Scientist: What surface of the target, a demethylase from Bacteroidales, does this nanobody cover?

Colleague: A mostly helical patch where aromatic and aliphatic side chains lie beside a cluster of aspartates. The structures and binding changes we discuss all come from computation rather than measurement.

Scientist: Here is the target: MAQIIENPAGFKVIEITKSELVGKLGHMGAVGICDYCSAAPTNGFYVAVLDQWYCPECYNRFIQENQPDPDDDWFENIRFAWFKKLFNL

And the starting nanobody: QVQLQESGGGLVQAGGSLRLSCAASGSILIGAAVGWYRQAPGKQRELVAAILKGDYTDYANSVKGRFTISRDNAANTVYLQMNSLKPEDTAVYYCNVHEITGNFKPERYWGQGTQVTVSS

This is the structural model for those sequences.
């Protein structure tokens, strides 16, 4: 079940399973692979500031290596709002 | 790294119109998420309009109905049409390109800005 999750860096993130991602976005080409490393995890993480779905390993690395930047807030907020609506969050 | 150029600013009377352009070298604007920001002296920079992939648009409440963002992919240019200008719209206007490169970071590119001055 898709859910908004918190993280130490403060990025806007939705945990989404492969099945949920493909179920909602498969008609638009989503195939359920990590946008960075191409792994096919059962559970993944939509990182709104990247507009990408990551496997747990890439997600955790992103969170550890990056900090939010106010100059990205507009993009992150728009993408996050769109995905929340899509997954009824 | 300066790869964006804003143009179209200037002095205009209240109620007037201006059209700003954001042009890039290369094809960086095709399909990119582009935002127009403005910053008045002594104030925080604020987003006024955005255009995303698929030409989805969004606007700050203060400019809805007066400003229109659009994209011409053939010209590799994003426009901000500003109508019914008010003195409160006086600011330096910047375009910002938000691109995802797959390098574990959002990439951001800013122009140098174009001054818009609205006289009463």
């Amino acid at each position: 079940m898709a859910q908004i999750i918190e993280n130490p860096a403060g990025f806007k993130v939705i945990e989404i399973t492969k099945s949920e991602l493909v179920g909602k976005l498969g008609h638009m080409g989503a195939v359920g692979i990590c946008d960075y490393c191409s792994a096919a995890p059962t559970n993944g993480f939509y990182v709104a500031v990247l507009d990408q779905w990551y496997c747990p390993e890439c997600y955790n690395r992103f969170i550890q290596e990056n900090q939010p930047d106010p100059d990205d807030d507009w993009f992150e907020n728009i993408r996050f709002a769109w995905f929340k609506k899509l997954f009824n969050l | 790294q300066v790869q964006l150029q804003e143009s179209g600013g200037g002095l205009v009377q209240a109620g007037g119109s201006l059209r700003l352009s954001c042009a890039a070298s290369g094809s960086i604007l095709i399909g990119a998420a582009v935002g127009w920001y403005r910053q008045a002296p002594g104030k925080q920079r604020e987003l006024v309009a955005a255009i995303l992939k698929g030409d989805y648009t969004d606007y700050a409440n203060s400019v809805k109905g007066r400003f229109t963002i659009s994209r011409d992919n053939a010209a590799n240019t994003v426009y901000l049409q500003m109508n019914s200008l008010k003195p409160e719209d006086t600011a330096v206007y910047y375009c910002n390109v938000h691109e995802i490169t797959g390098n574990f970071k959002p990439e951001r590119y800013w122009g140098q800005g174009t001054q818009v001055t609205v006289s009463s």

Numbering runs sequentially along each chain, with no antibody scheme. In round one, what happens to binding with A33→I and H98→V?

Colleague: It probably deteriorates. The binder's A33, in CDR1, and H98, in CDR3, both rest against the target's W74 and F75, and H98 hydrogen-bonds to its D72. The variant has no reliable pose. Isoleucine may crowd the rings and valine cannot make that bond, but the effects can't be separated.

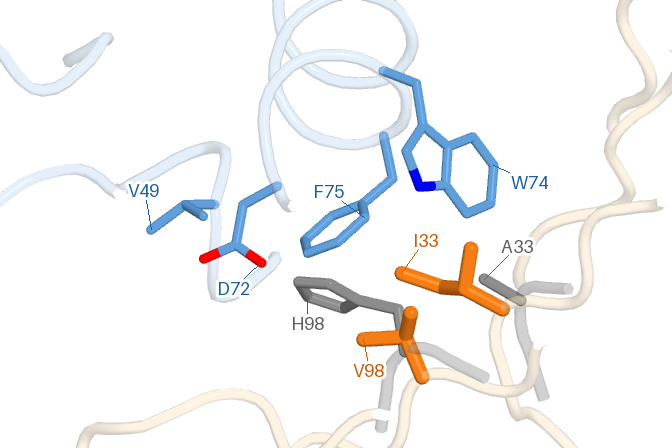
H98→V and A33→I near the target's D72, W74 and F75, with old side chains gray, new ones orange and target residues blue. These views use one predicted model apiece and draw its polar contacts as dashes; the description keeps to bonds found in a majority of the models.

Scientist: Does a variant with A50→S and P106→G hold onto the target as well as before?

Colleague: No, it is predicted to hold less well, and its placement is uncertain. A50 in CDR2 lies against the target's W74, and P106 in CDR3 against its V49, L50 and D72. Serine adds polarity beside a ring, while glycine removes surface and stiffness; either could hurt.

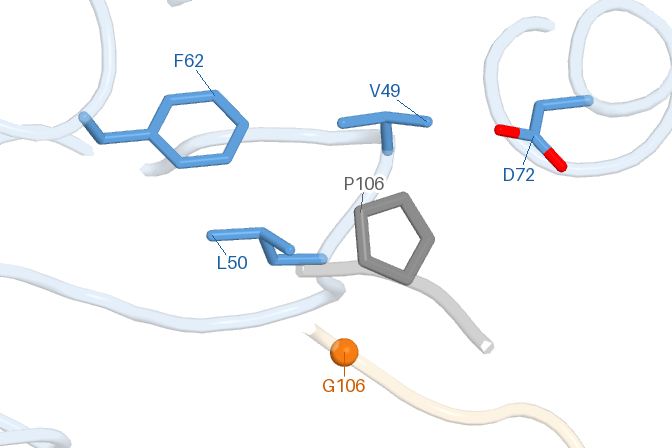
P106→G beside the target's V49, L50, F62 and D72.

Scientist: If we make H98→F and I100→V, do we lose affinity?

Colleague: Yes, predicted affinity falls. Phenylalanine cannot reproduce histidine's bond to the target's D72, and valine shortens a CDR3 side chain touching its L50 and Q52. Without a dependable pose, I can't apportion the loss.

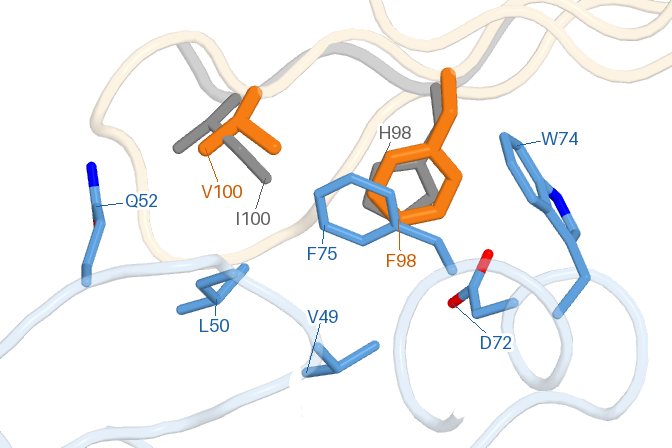
H98→F and I100→V with the target's L50, Q52, D72, W74 and F75.

Scientist: Do N96→V and H98→I give better affinity than the working design has?

Colleague: No, about equal predicted affinity. These CDR3 positions give up hydrogen bonds to the target's W74 and D72, but V96 leans on W74, and I98 on W74 and F75. Elsewhere, the binder's D58 reaches the target's I78 while some other contacts lapse. Nonpolar packing may offset the lost bonds. The starting sequence remains the working design.

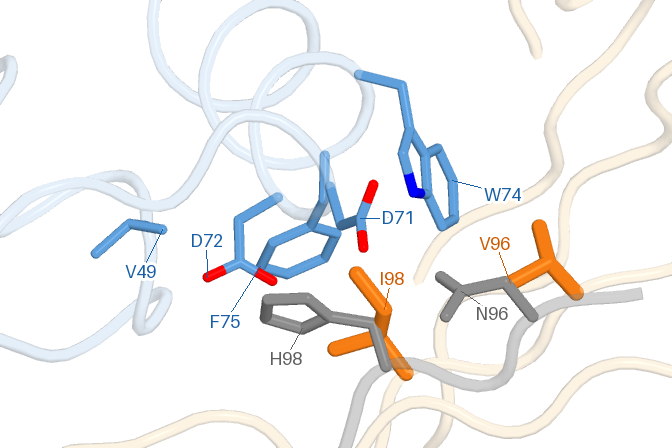
H98→I and N96→V near the target's D72, W74 and F75.

Scientist: What happens to binding with I100→V and R108→H?

Colleague: It probably improves, and both mutations enter the working design. In CDR3, R108 forms salt bridges with the target's D69 and D72; histidine stays against the acidic cluster and hydrogen-bonds to D71 and D72 instead. V100 keeps the target's L50 but leaves Q52. The binder's H98 also gains a bond to the backbone of the target's V49, and its L52 trades W74 for R79. Compact side chains may seat the loop better, though neither mutation can claim the gain alone.

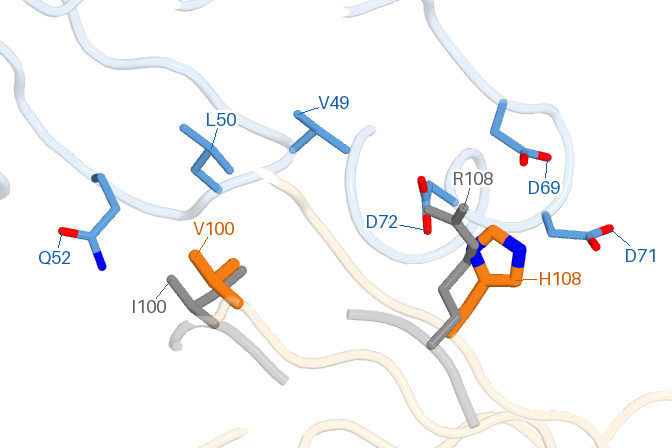
R108→H and I100→V beside the target's L50, Q52, D69, D71 and D72.

Scientist: With P106→G by itself, does the binder hold on as well as before?

Colleague: No, far less well in the prediction, with no trustworthy pose. Proline in the working design nestles among the target's V49, L50, F62 and D72. Its ring likely both fills that space and braces CDR3, and glycine does neither.

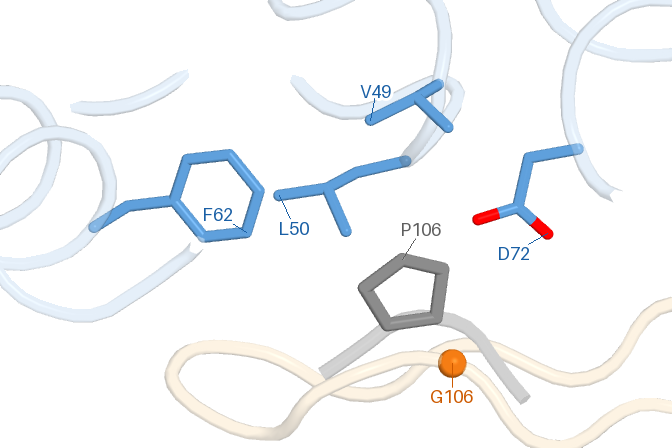
P106→G among the target's V49, L50, F62 and D72.

Scientist: If we make L52→Q, do we lose affinity?

Colleague: Yes, computed affinity falls. This CDR2 leucine sits against the helix bearing the target's F75, I78 and R79, whereas glutamine only grazes them. A polar amide seems a poor substitute on that largely greasy surface.

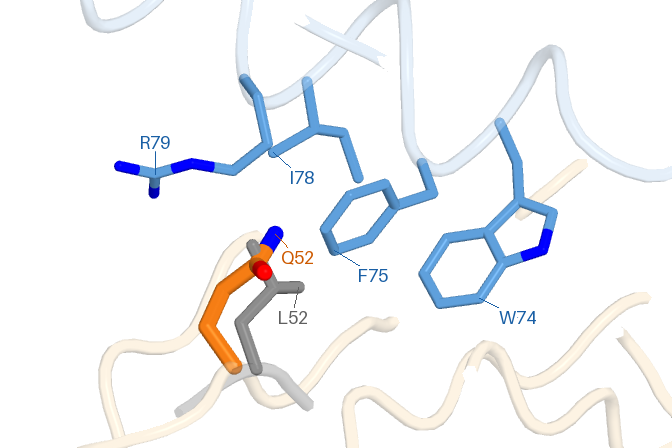
L52→Q facing the target's F75, I78 and R79.

Scientist: Does L52→N give better affinity than the working design has?

Colleague: No, much poorer predicted affinity, and no convincing pose emerges. Asparagine is close to leucine in size, which suggests that the target's F75 and I78 need a nonpolar partner.

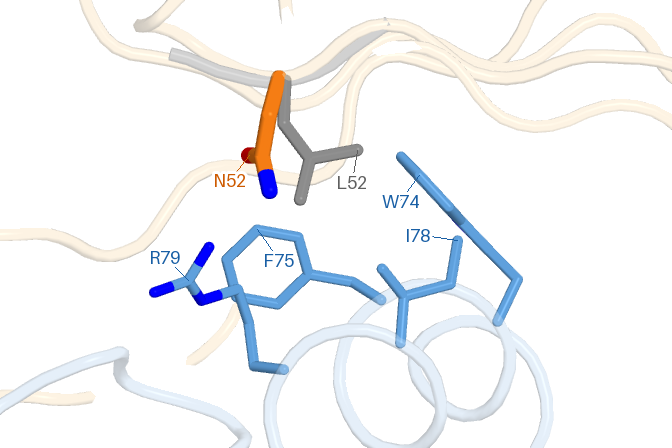
L52→N, laid onto the earlier design's pose, near the target's F75, I78 and R79.

Scientist: What happens to binding with N96→D?

Colleague: It probably deteriorates sharply, leaving the pose unresolved. The binder's asparagine touches and hydrogen-bonds to the target's W74. Aspartate has a similar shape but brings negative charge, plausibly costly to bury beside that ring and near the target's D71.

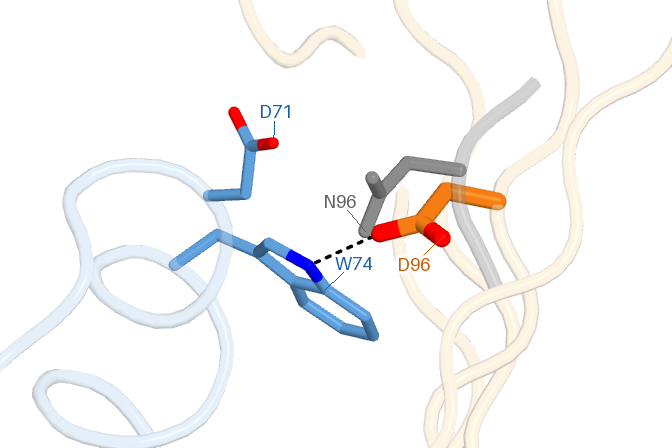
N96→D near the target's D71 and W74.

Scientist: Does the L52→W variant hold on as well as the working design?

Colleague: No, it is expected to hold far less well, and it can't be placed reliably. Tryptophan is hydrophobic, but may be too bulky where leucine meets the target's F75, I78 and R79. With the amide results, that suggests both size and polarity matter here.

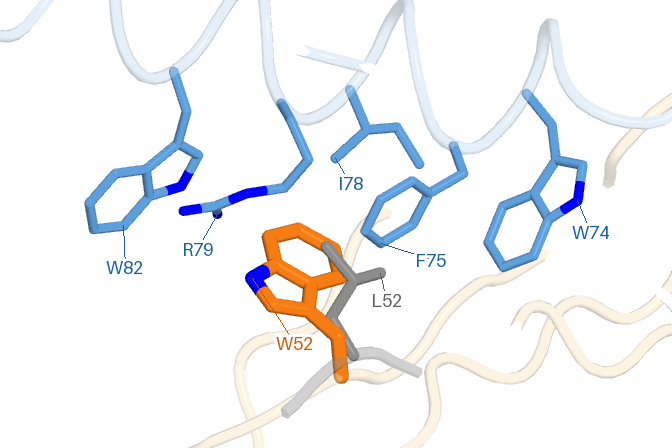
L52→W with the target's F75, I78, R79 and W82.

Scientist: If we make H108→Y, do we lose affinity?

Colleague: Yes, predicted affinity drops steeply, with no dependable pose. Histidine fits against the target's D69, D71 and D72. Tyrosine can donate a hydrogen bond too, but its hydroxyl sits at the end of a longer, rigid side chain, perhaps out of register with those aspartates.

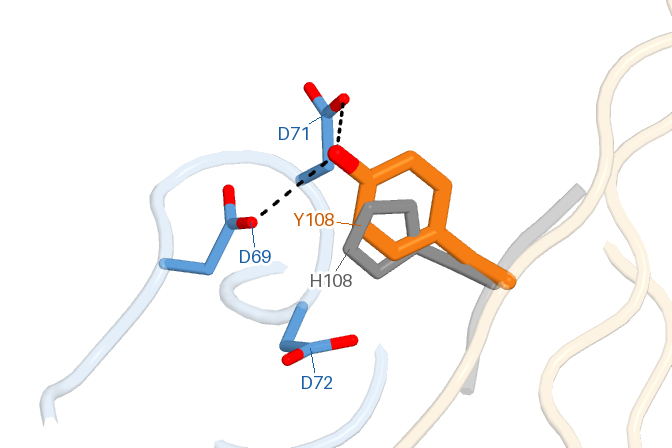
H108→Y beside the target's D69, D71 and D72.

Scientist: Do G35→F and P106→Y give better affinity than the working design has?

Colleague: No, poorer predicted affinity. G35 in CDR1 merely brushes the target's W74, while phenylalanine reaches F75. Y106 keeps the target's V49, L50 and F62, adds F11, and hydrogen-bonds to N66 and D72. But the binder shifts: its A33 leaves W74 and F75, and its A50 leaves W74. The new contacts may come at the expense of the fit around those rings.

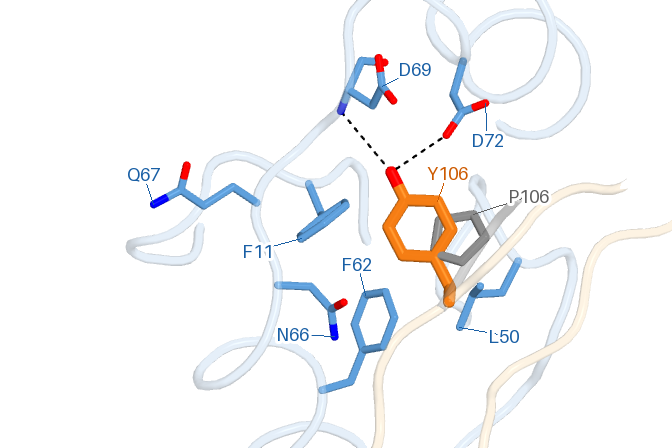
P106→Y near the target's F11, L50, F62, N66 and D72.

Scientist: What happens to binding with Y56→N and F104→I?

Colleague: It probably deteriorates. Y56 in CDR2 only skims the target's I78, and asparagine makes no lasting contact. F104 in CDR3 lies against the target's Y36, Y54, C58 and R61, with its backbone bonded to N66; isoleucine keeps only Y36. The binder's H98 also loses packing against V49. Either mutation could be responsible.

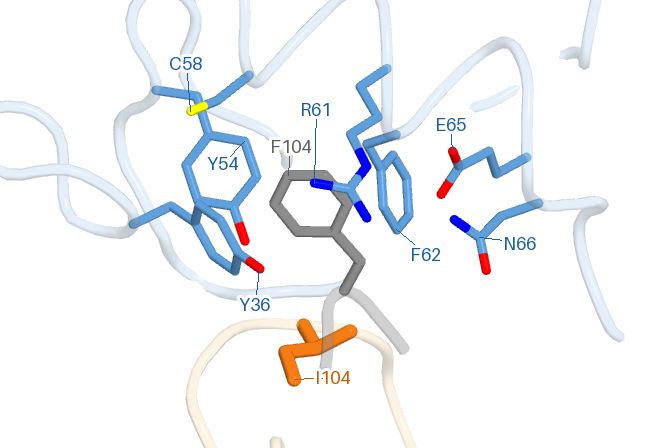
F104→I facing the target's Y36, Y54, C58, R61 and N66.

Scientist: With G35→L and V100→A, does the binder hold on as well as before?

Colleague: No, far less well by prediction, and its pose is uncertain. Leucine adds bulk near the target's W74, while alanine trims the side chain resting on its L50. Crowding, lost packing or both could explain it.

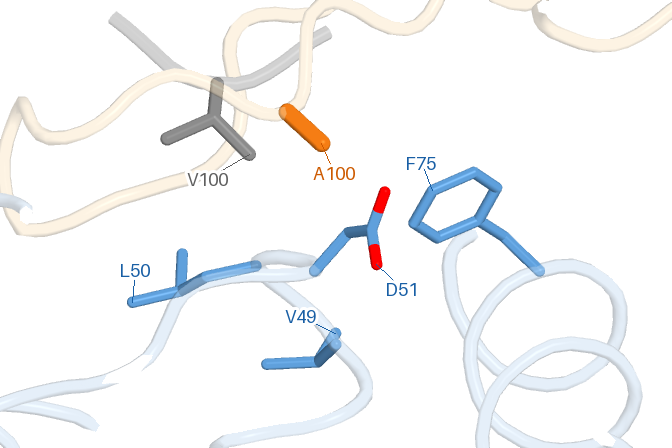
V100→A near the target's V49, L50 and F75.

Scientist: If we make F104→G, do we lose affinity?

Colleague: No, we are predicted to gain it, and G104 joins the working design. The ring's packing and the backbone bond to the target's N66 go, leaving only glancing contact with its Y36, L50, Y54 and F62. The binder's L52 also loses R79, and its P106 loses D72. The contacts don't explain this gain. Perhaps glycine lets the loop relax in a way that neither phenylalanine nor isoleucine allows.

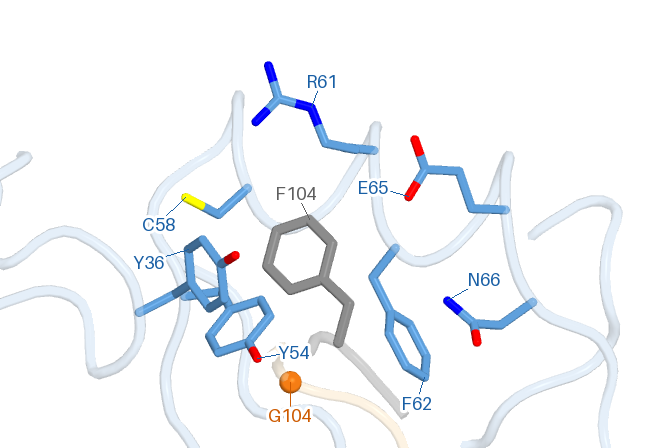
F104→G with the target's Y36, Y54, R61, F62 and N66.

Scientist: Do A33→G and N96→L give better affinity than the working design has?

Colleague: Yes, better predicted affinity, so both carry forward. G33 eases away from the target's W74 and F75, while L96 packs against W74 without asparagine's hydrogen bond. The binder's L52 regains the target's R79, and its Y56 settles onto I78. A nonpolar neighbor for the tryptophan, with extra room nearby, may help, but the credit belongs to the pair.

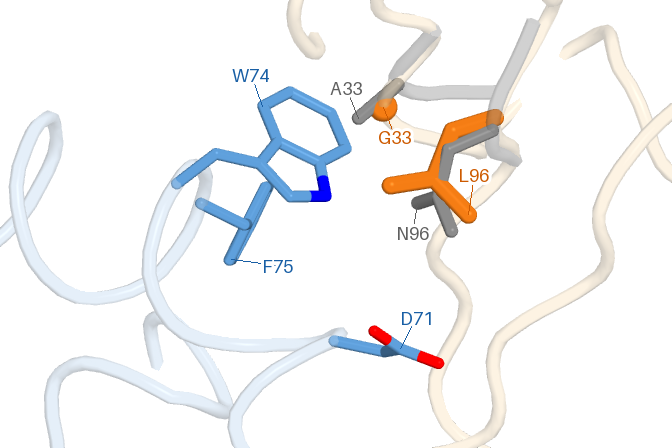
N96→L and A33→G around the target's W74 and F75.

Scientist: What happens to binding with Y56→H and L96→P?

Colleague: It probably deteriorates. The binder's Y56 now spans the target's I78 and W82, and histidine keeps only W82. Proline scarcely reaches the target's W74, and framework residue W110 loses its hydrogen bond to the target's D71. Both mutations thin the packing, and proline may also distort the base of CDR3.

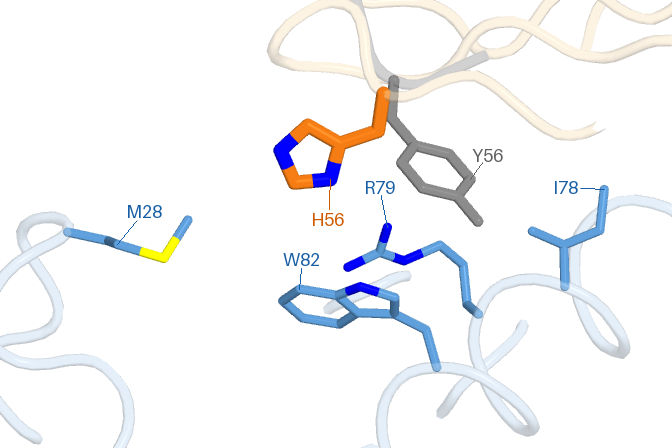
Y56→H near the target's I78, R79 and W82.

Scientist: Which design comes out best overall?

Colleague: The one carrying A33→G, N96→L, I100→V, F104→G and R108→H. It is predicted to bind much better than the start, with moderate confidence in its interface: QVQLQESGGGLVQAGGSLRLSCAASGSILIGAGVGWYRQAPGKQRELVAAILKGDYTDYANSVKGRFTISRDNAANTVYLQMNSLKPEDTAVYYCLVHEVTGNGKPEHYWGQGTQVTVSS

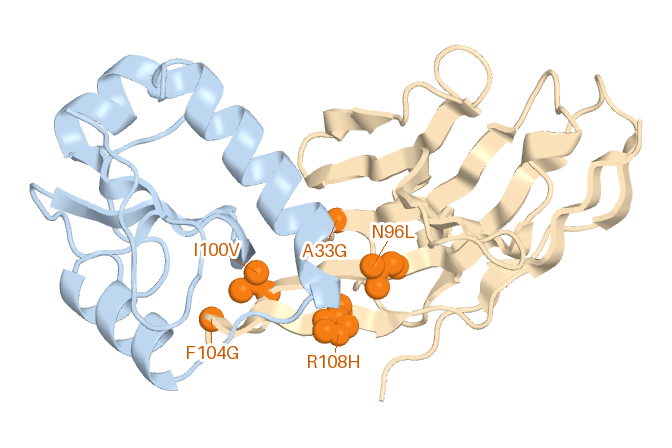
The whole final complex, with the target pale blue, the binder pale orange and side chains that differ from the start as orange spheres.

Scientist: So what does this target want from a binder?

Colleague: The predictions favor a largely nonpolar cradle for the target's W74, formed by the binder's Y37, L47, A50, L96 and H98, with H98 also bonding to the backbone of the target's V49. Along the target's helix from F75 to W82, they favor a medium-sized hydrophobic side chain at binder position 52, with tyrosine at 56. The binder's V100 and P106 cover the target's L50, while its H108 and W110 supply hydrogen bonds to the target's D72 and D71. Glycine suits binder position 104, despite touching so little.

On the binder, they disfavor amides or tryptophan at 52, negative charge at 96, glycine at 106 and tyrosine at 108. Extra bulk at 33 or 35 also looks unfavorable, though that evidence comes only from paired mutations.